The target is a bacterial molybdenum cofactor carrier, and the starting design is a 63-residue minibinder that does not yet sit against it in any well-defined way.

Target sequence: MSGDTGAGTLDRVVSGGQTGVDRAALDAAREMGIPFGGWCPRGRRAEDGPIPATYPLRETPSGGYPERTAWNVRDSDGTLVITRGKPRGGTGLTVSLARRAGRPVLVVDLEAGYRVSDARAFLAENDIRVLNVAGPRESETPGIHDEAVGFLRELLS

Starting design: MSVYLKDLSKERQEKLSKLLEEAKRKLPDNSVYEIELDGEIYFIQDDPENEGDLAVYFYDPPR

Modelled complex:
Amino acid sequence: MSGDTGAGTLDRVVSGGQTGVDRAALDAAREMGIPFGGWCPRGRRAEDGPIPATYPLRETPSGGYPERTAWNVRDSDGTLVITRGKPRGGTGLTVSLARRAGRPVLVVDLEAGYRVSDARAFLAENDIRVLNVAGPRESETPGIHDEAVGFLRELLS
Amino acid sequence: MSVYLKDLSKERQEKLSKLLEEAKRKLPDNSVYEIELDGEIYFIQDDPENEGDLAVYFYDPPR
Repeated sequence: MSGDTGAGTLDRVVSGGQTGVDRAALDAAREMGIPFGGWCPRGRRAEDGPIPATYPLRETPSGGYPERTAWNVRDSDGTLVITRGKPRGGTGLTVSLARRAGRPVLVVDLEAGYRVSDARAFLAENDIRVLNVAGPRESETPGIHDEAVGFLRELLS
Repeated sequence: MSVYLKDLSKERQEKLSKLLEEAKRKLPDNSVYEIELDGEIYFIQDDPENEGDLAVYFYDPPR
């Protein structure tokens, strides 16, 4: 039985750099000393303006959000979605892309009875070394950035 | 791979626009729509850099 815990062995955290959960993932990884990056749209697009250069993201060929979402799913070992309630919009897109690609995906609904240990098991069971993190933008779910940072601090510690 | 809806053939534009209208009626408050047409998957969203044009991403699944 190869039930290794995966959280202490992450090589990298990636996201699309959007406000909310995406930005929280990068902020948490930086705080915890874990390498981080990912794909963002051409122009470093996000709802709060161009993503600051301090986030080491690469740009996709187009400015469309679906392309960079697809590339982050493709270029990771699995996807963790952090949300409040059912995934919608771009967050729902992430879930759909991961499932269609046959890639591991876990949805953590902060309004439901979640446990950080389930996310740790997800990382270990799927041997995830490059973790893609996704969820709603801040304007969609106000306060989600700070809540996601809190969740990720516990997961990545 | 992304293009814009207006840059597709007239036939493709019409088919995707019709399906997009149906999707919007079912879920009107979504910023990105997933559309299946002829066995292919498309993701369609507004692109603010192009003043209301619709970006279309052709899903190319990994091998």

Every structure and outcome here is a computed view of the interface, not a laboratory measurement. Each candidate carries mutations in the binder and is compared with the reference, the best design so far.

We begin with I41W and Q45D in the binder's second strand and E49Q in a loop, none of which has a known partner. Does this candidate at least match the reference? No, its predicted binding falls short. It also finds no settled position, so contacts cannot explain the difference.

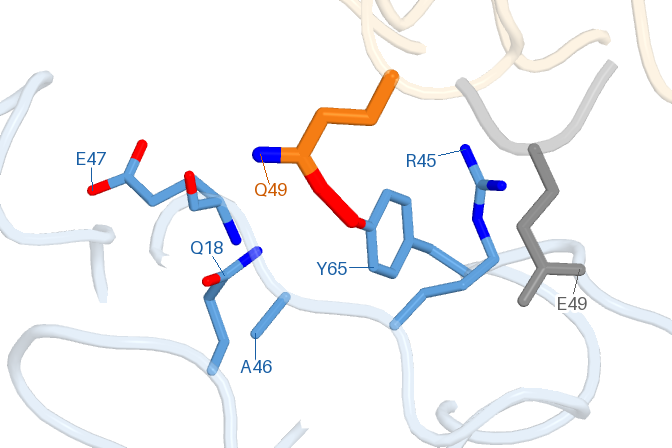
E49Q near the target's Arg45, Glu47 and Tyr65, with the old binder laid onto the new pose; old side chains are gray, new ones orange and target residues blue. These views use one predicted model apiece and draw its polar contacts as dashes; only those that persist from model to model count as bonds in the text.

Returning to the unplaced starting design, what would you expect from Q45M in the second strand and P62E near the tail? They probably strengthen binding, the prediction says, and both enter the reference. The binder now docks, with Met45 against the target's Gly89 and Leu93, while Glu62 makes no lasting contact. A flexible, nonpolar side chain plausibly suits that patch, though the mutations are not tested separately.

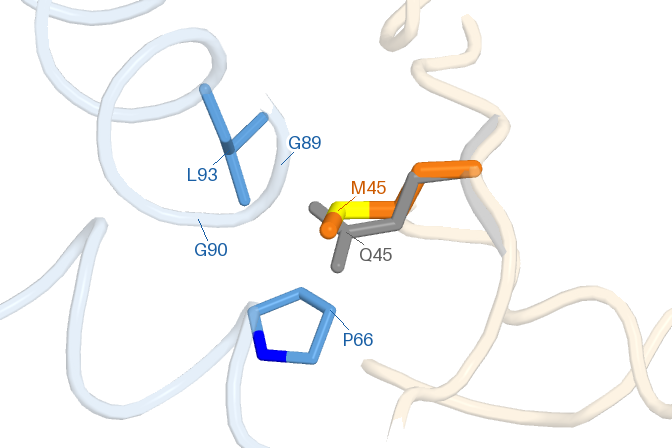
Q45M with the target's Pro66, Gly89, Gly90 and Leu93, the old binder laid onto the new pose.

Next come V32N, I41V and D47V. The binder's loop residue Val32 rests on the target's Gly89, Gly92 and Leu93, Ile41 leans on Arg100, and Asp47 forms a salt bridge with Arg45. Keep, cut or indifferent? Cut, since modelled binding worsens. Asn32 keeps Leu93 and hydrogen-bonds to Ser96 but leaves the glycines. Val41 still reaches Arg100, while Val47 loses its partner. The lost charge pair and looser packing may outweigh the gains.

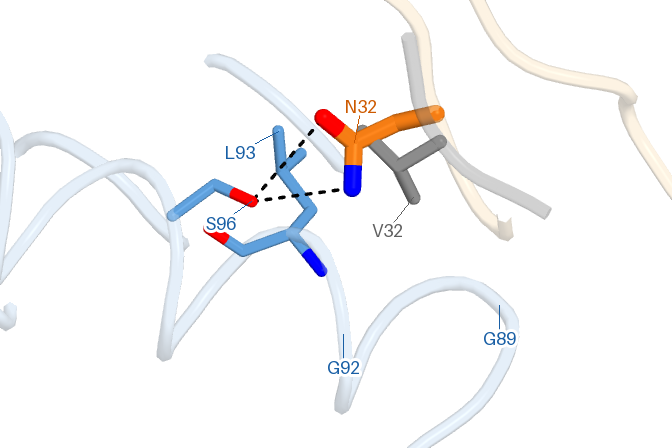
V32N beside the target's Gly89, Gly92, Leu93 and Ser96.

In the binder's first strand, Glu34 pairs with the target's Arg100; in the second, Phe43 covers Leu93, Ser96, Leu97 and Arg100. What is the outcome of E34M with F43L? A large predicted reduction in binding. The candidate has no dependable placement, perhaps because it removes both a charge and a broad ring from the same target helix.

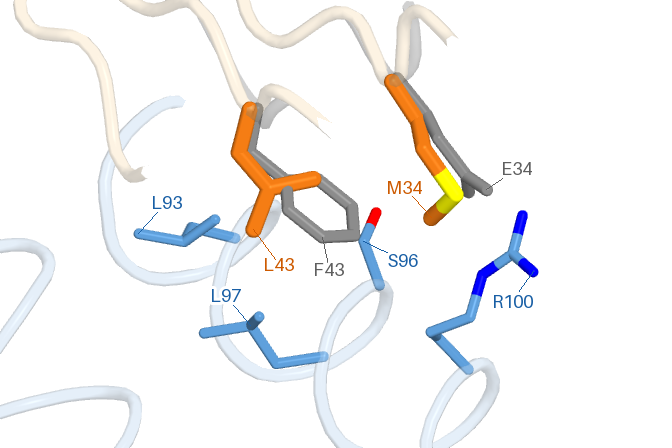
F43L and E34M by the target's Leu93, Ser96, Leu97 and Arg100, the candidate laid onto the earlier pose.

Tyr57, in the binder's third strand, touches the target's Pro66, Glu67, Ala70 and Leu97. Is Y57W an improvement on the reference? No, it is a step backward in predicted binding. Trp57 retains these partners except Leu97, and the binder's Met45 slips off Gly89. In this setting, the bigger ring seems to disturb the packing without finding anything new.

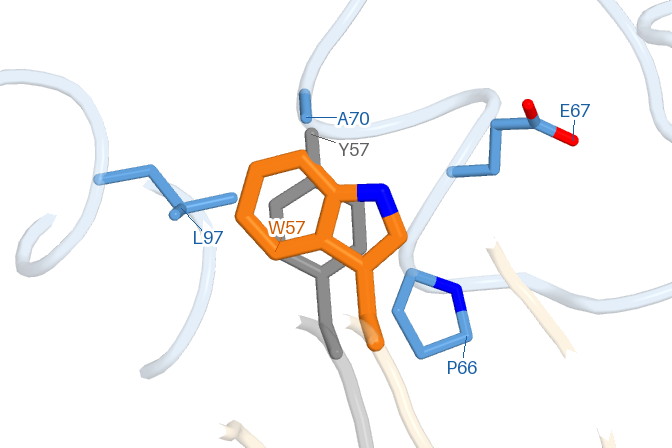
Y57W with the target's Pro66, Glu67, Ala70 and Leu97.

Now take E49T and N50D, neighbors in a binder loop. Glu49 makes a salt bridge with the target's Arg45 and both hydrogen-bonds to and lies against Tyr65; Asn50 only grazes Arg45. Does the candidate measure up to the reference? No, modelled binding is weaker. Thr49 still touches Tyr65, but loses that hydrogen bond and holds Arg45 by a hydrogen bond alone. Asp50 has no regular partner, and the binder's Pro48 leaves Arg137. Threonine is probably too short and lacks the needed charge.

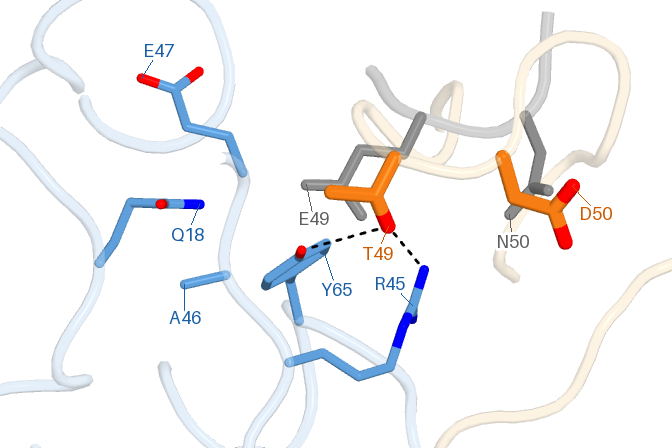
E49T and N50D near the target's Arg45, Glu47 and Tyr65.

The binder's Tyr4 brushes the target's Arg45, while Ser31 lies against Arg88 and hydrogen-bonds to the Gly89 backbone. What might the loop mutations Y4W and S31G do? They are predicted to strengthen binding, and both carry forward. Trp4 settles on the target's Gly64, and Gly31 only skims Arg88 and Gly89. The binder's Asn30 gains a backbone-to-backbone hydrogen bond with Gly89, and Met45 trades Leu93 for Pro66. Glycine may let the loop fit more closely, or the larger ring may supply the gain.

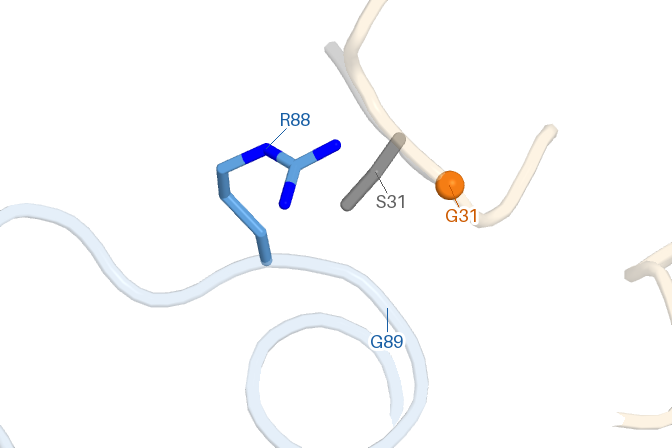
S31G beside the target's Arg88 and Gly89.

Consider D29P with E49P, both in loops. The backbone of the binder's Asp29 hydrogen-bonds to the target's Arg88, and Glu49 engages Arg45, Glu47 and Tyr65. Would you keep them or cut them? Cut, because computed binding worsens sharply. No clear docking remains. Proline restricts the backbone and cannot replace glutamate's charge, so either loop could be responsible.

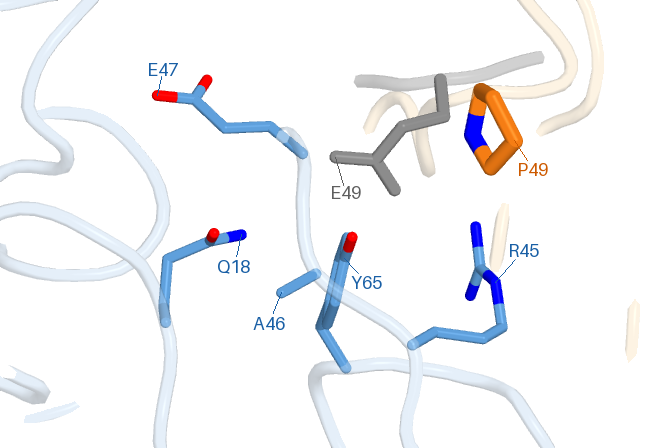
E49P near the target's Arg45, Glu47 and Tyr65.

F43V and N50A shrink the binder's ring on the target's Leu93, Ser96, Leu97 and Arg100, along with the asparagine at the edge of Arg45. What happens to binding? The prediction is a steep drop. The binder's position becomes uncertain, as it did with Leu43. This suggests that smaller nonpolar side chains cannot replace phenylalanine, although each came with another mutation.

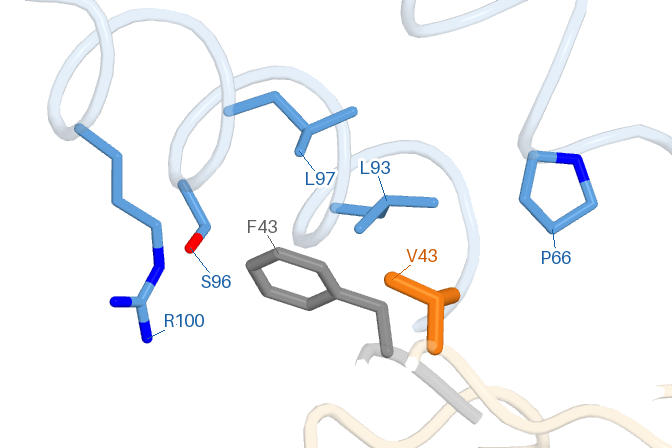
F43V facing the target's Pro66, Leu93, Ser96, Leu97 and Arg100.

E49R reverses the charge of the binder residue facing the target's Arg45, Glu47 and Tyr65, while Y59L replaces a loop tyrosine resting on Leu97 and Arg100. Is this an improvement? No, it is a long step backward in modelled binding. The interface is no longer well defined. Arg49 would be expected to repel the target's Arg45, and leucine offers Arg100 no aromatic face.

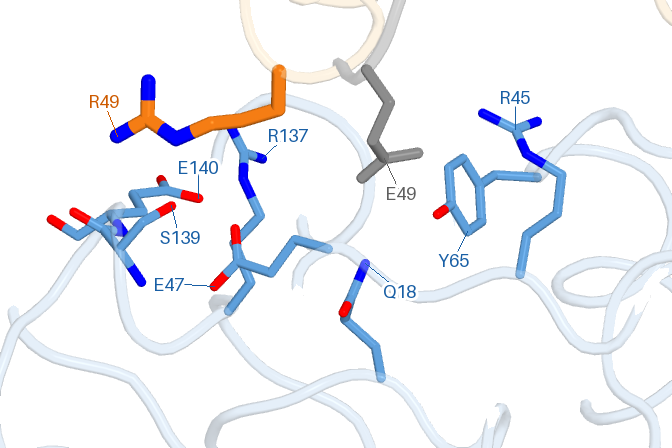
E49R near the target's Arg45, Glu47, Tyr65 and Arg137, the candidate laid onto the earlier pose.

Another candidate combines E34D, M45Q and N50G. The binder's Glu34 pairs with the target's Arg100, Met45 covers Pro66, Gly89 and Gly90, and Asn50 just reaches Arg45. Does it clear the bar set by the reference? No, predicted binding falls far short. Like the starting design, which also has Gln45, it lacks a reliable pose. That hints at a need for nonpolar packing here, but the shorter Asp34 or more flexible Gly50 could contribute.

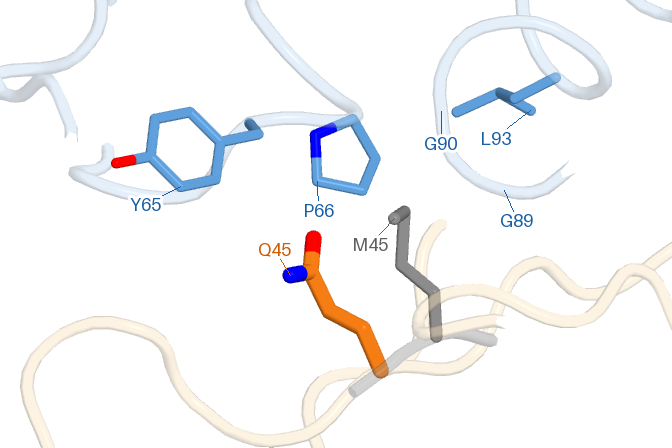
M45Q with the target's Tyr65, Pro66, Gly89, Gly90 and Leu93.

What would you expect of L27A, N30D and F58L? The binder's Leu27, in a loop, and Phe58, in the third strand, make no sustained target contact, while Asn30 bonds backbone to backbone with the target's Gly89. Stronger binding is predicted, and all three join the reference. Asp30 keeps that bond and adds salt bridges to Lys86 and Arg88, while Ala27 and Leu58 stay out of the interface. An acid beside this positive target loop is the likeliest explanation, though it is not tested alone.

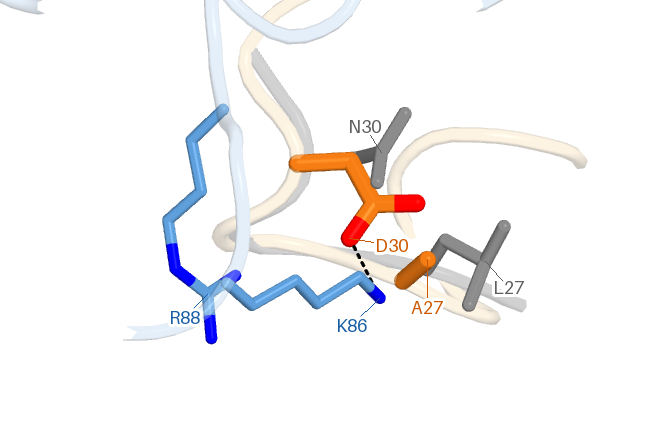
N30D and L27A, shown with the target's Lys86 and Arg88.

D47E lengthens the binder's acid paired with the target's Arg45, and Y57H shrinks the ring on Pro66, Glu67, Ala70 and Leu97. Keep or cut? Cut, as computed binding declines. Glu47 on the binder preserves the salt bridge and adds packing and a hydrogen bond with Tyr65, but His57 touches only Pro66, and Met45 loses Gly89. The reduced coverage at position 57 probably outweighs the additions.

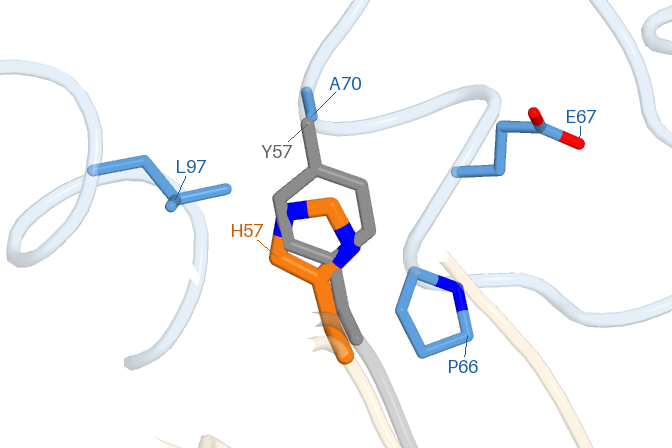
Y57H with the target's Pro66, Glu67, Ala70 and Leu97.

Neither Arg25, in the binder's helix, nor Asp53, in a loop, steadily touches the target. What comes of R25K with D53L? An improvement in predicted binding, so both are retained. Lys25 and Leu53 make no lasting contact either, leaving the gain unexplained by the interface.

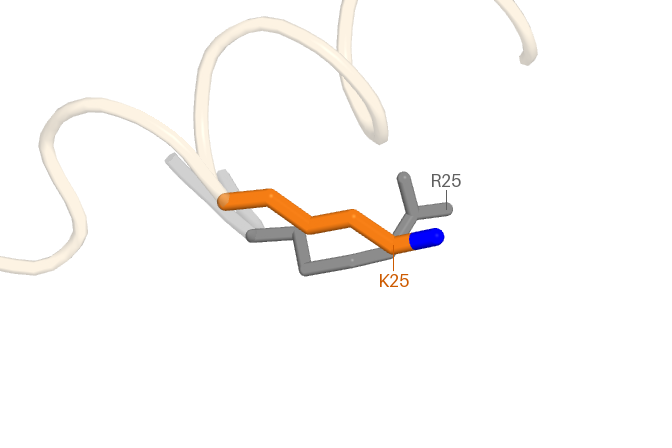
R25K, with no target residue close enough to draw.

D47E now appears with Y59I, changing the binder's salt bridge to the target's Arg45 and its ring on Arg100. Does this improve on the reference? No, modelled binding is much worse. The candidate has no trustworthy placement. Because an earlier candidate with D47E still docks, suspicion falls on Ile59, which, like Leu59, lacks an aromatic ring.

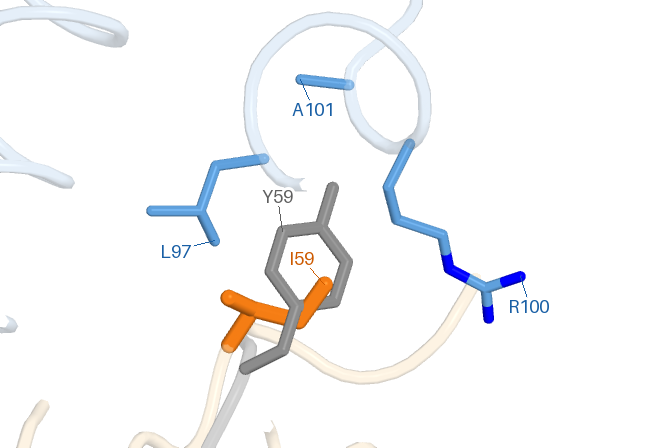
Y59I near the target's Leu97, Arg100 and Ala101.

D47W, A55Y and Y59W all add bulk. The binder's Asp47 pairs with the target's Arg45, Ala55 in the third strand touches Pro66, and Tyr59 rests on Arg100. Is the candidate at least as good as the reference? No, it falls well short in predicted binding. Trp47 abandons the salt bridge for Gly89 and Gly90, Tyr55 stays on Pro66, and Trp59 touches Arg100 and Ala101. Meanwhile the binder's Trp4 loses Gly64, and Asp30 and Val32 lose Gly89. The added bulk may be prying the loops away.

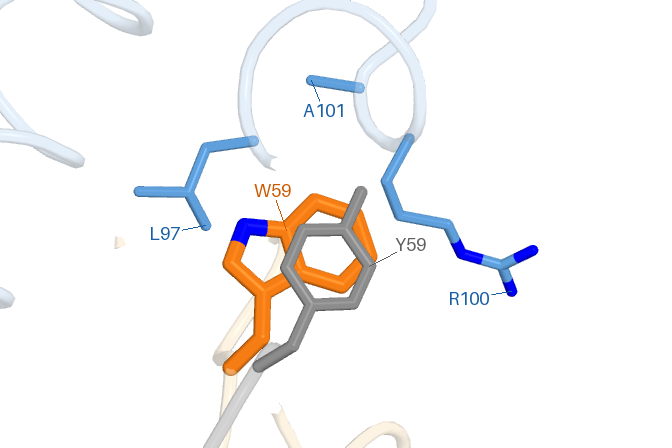
Y59W beside the target's Leu97, Arg100 and Ala101.

Y57W returns on the present reference, where the binder's Tyr57 still touches the target's Pro66, Glu67, Ala70 and Leu97. What do you expect it to do? It probably strengthens binding, according to the prediction, and it is adopted. Trp57 again gives up Leu97, but now reaches the target's Trp71, and Met45 keeps its hold on Gly89. The intervening mutations may have shifted the fit enough to accommodate the larger ring.

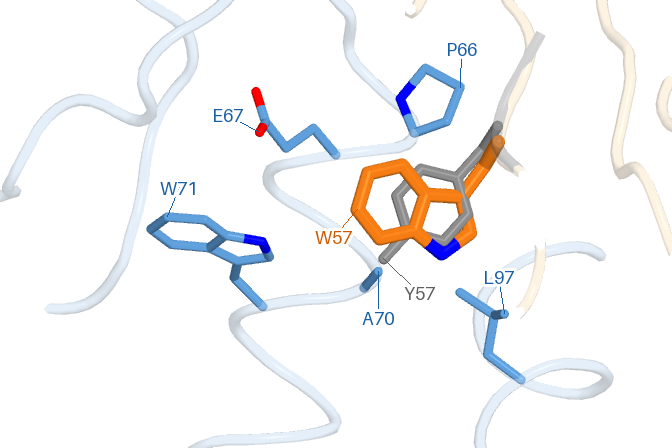
Y57W with the target's Pro66, Glu67, Ala70, Trp71 and Leu97.

Val3, near the start of the binder, lies against the target's Ser62. Is V3R one to keep or cut? Cut, since predicted binding worsens greatly. Arg3 still touches Ser62, but the binder's Met45 comes away from Gly89 and Gly90. A long, positive side chain near the target's Arg42 may unsettle the whole fit.

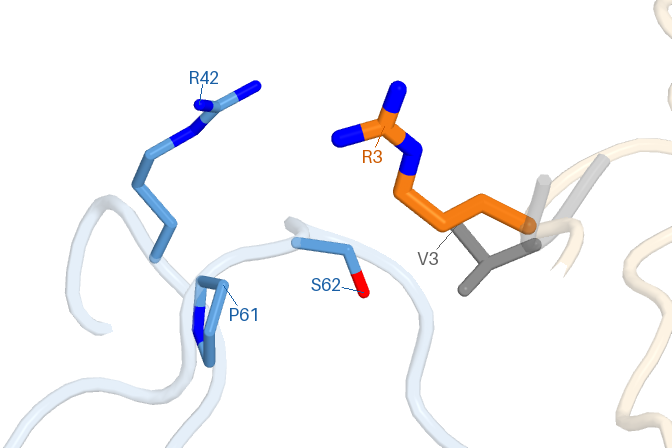
V3R near the target's Arg42, Pro61 and Ser62.

The best design overall carries Y4W, R25K, L27A, N30D, S31G, Q45M, D53L, Y57W, F58L and P62E. Its interface is confidently modelled, and its predicted binding is far better than that of the start.

Final design: MSVWLKDLSKERQEKLSKLLEEAKKKAPDDGVYEIELDGEIYFIMDDPENEGLLAVWLYDPER

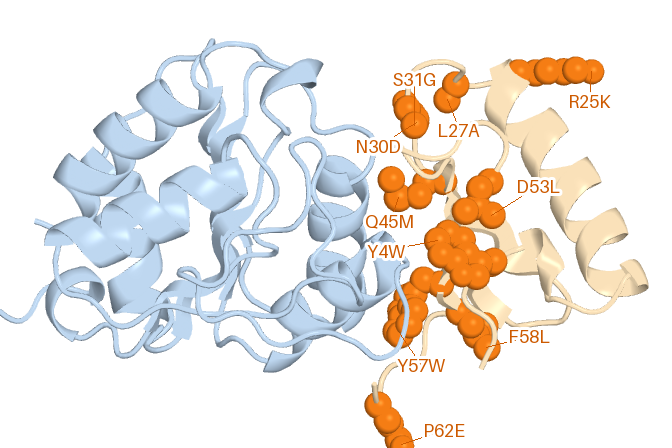
The final complex, with the target pale blue, the binder pale orange and side chains that differ from the start as orange spheres.

So what does this target want? The predictions favor a nonpolar and aromatic center. The binder's Phe43 covers the target helix bearing Leu93 and Leu97, while Val32 and Met45 lie against the glycine-rich stretch around Gly89, with Met45 also reaching Pro66. Position 57 suits a large ring over the target's Pro66 and Ala70, with tryptophan preferred only in the setting where it also reaches Trp71. The binder's Tyr59 and Ile41 lean on Arg100, and Val3 and Trp4 cover the target loop from Ser62 to Gly64.

Around that center, the predictions favor binder acids facing the target's positive residues: Asp30 for Lys86 and Arg88, Glu34 for Arg100, and Asp47 and Glu49 for Arg45, with Glu49 also hydrogen-bonding to Tyr65. They disfavor removing those charges, shrinking the rings at binder positions 43, 57 and 59, crowding positions 47, 55 and 59 together, or placing arginine at 3 or 49. Most of these preferences are inferred from mutations made in groups, and even a single mutation can change its predicted effect as the rest of the binder changes.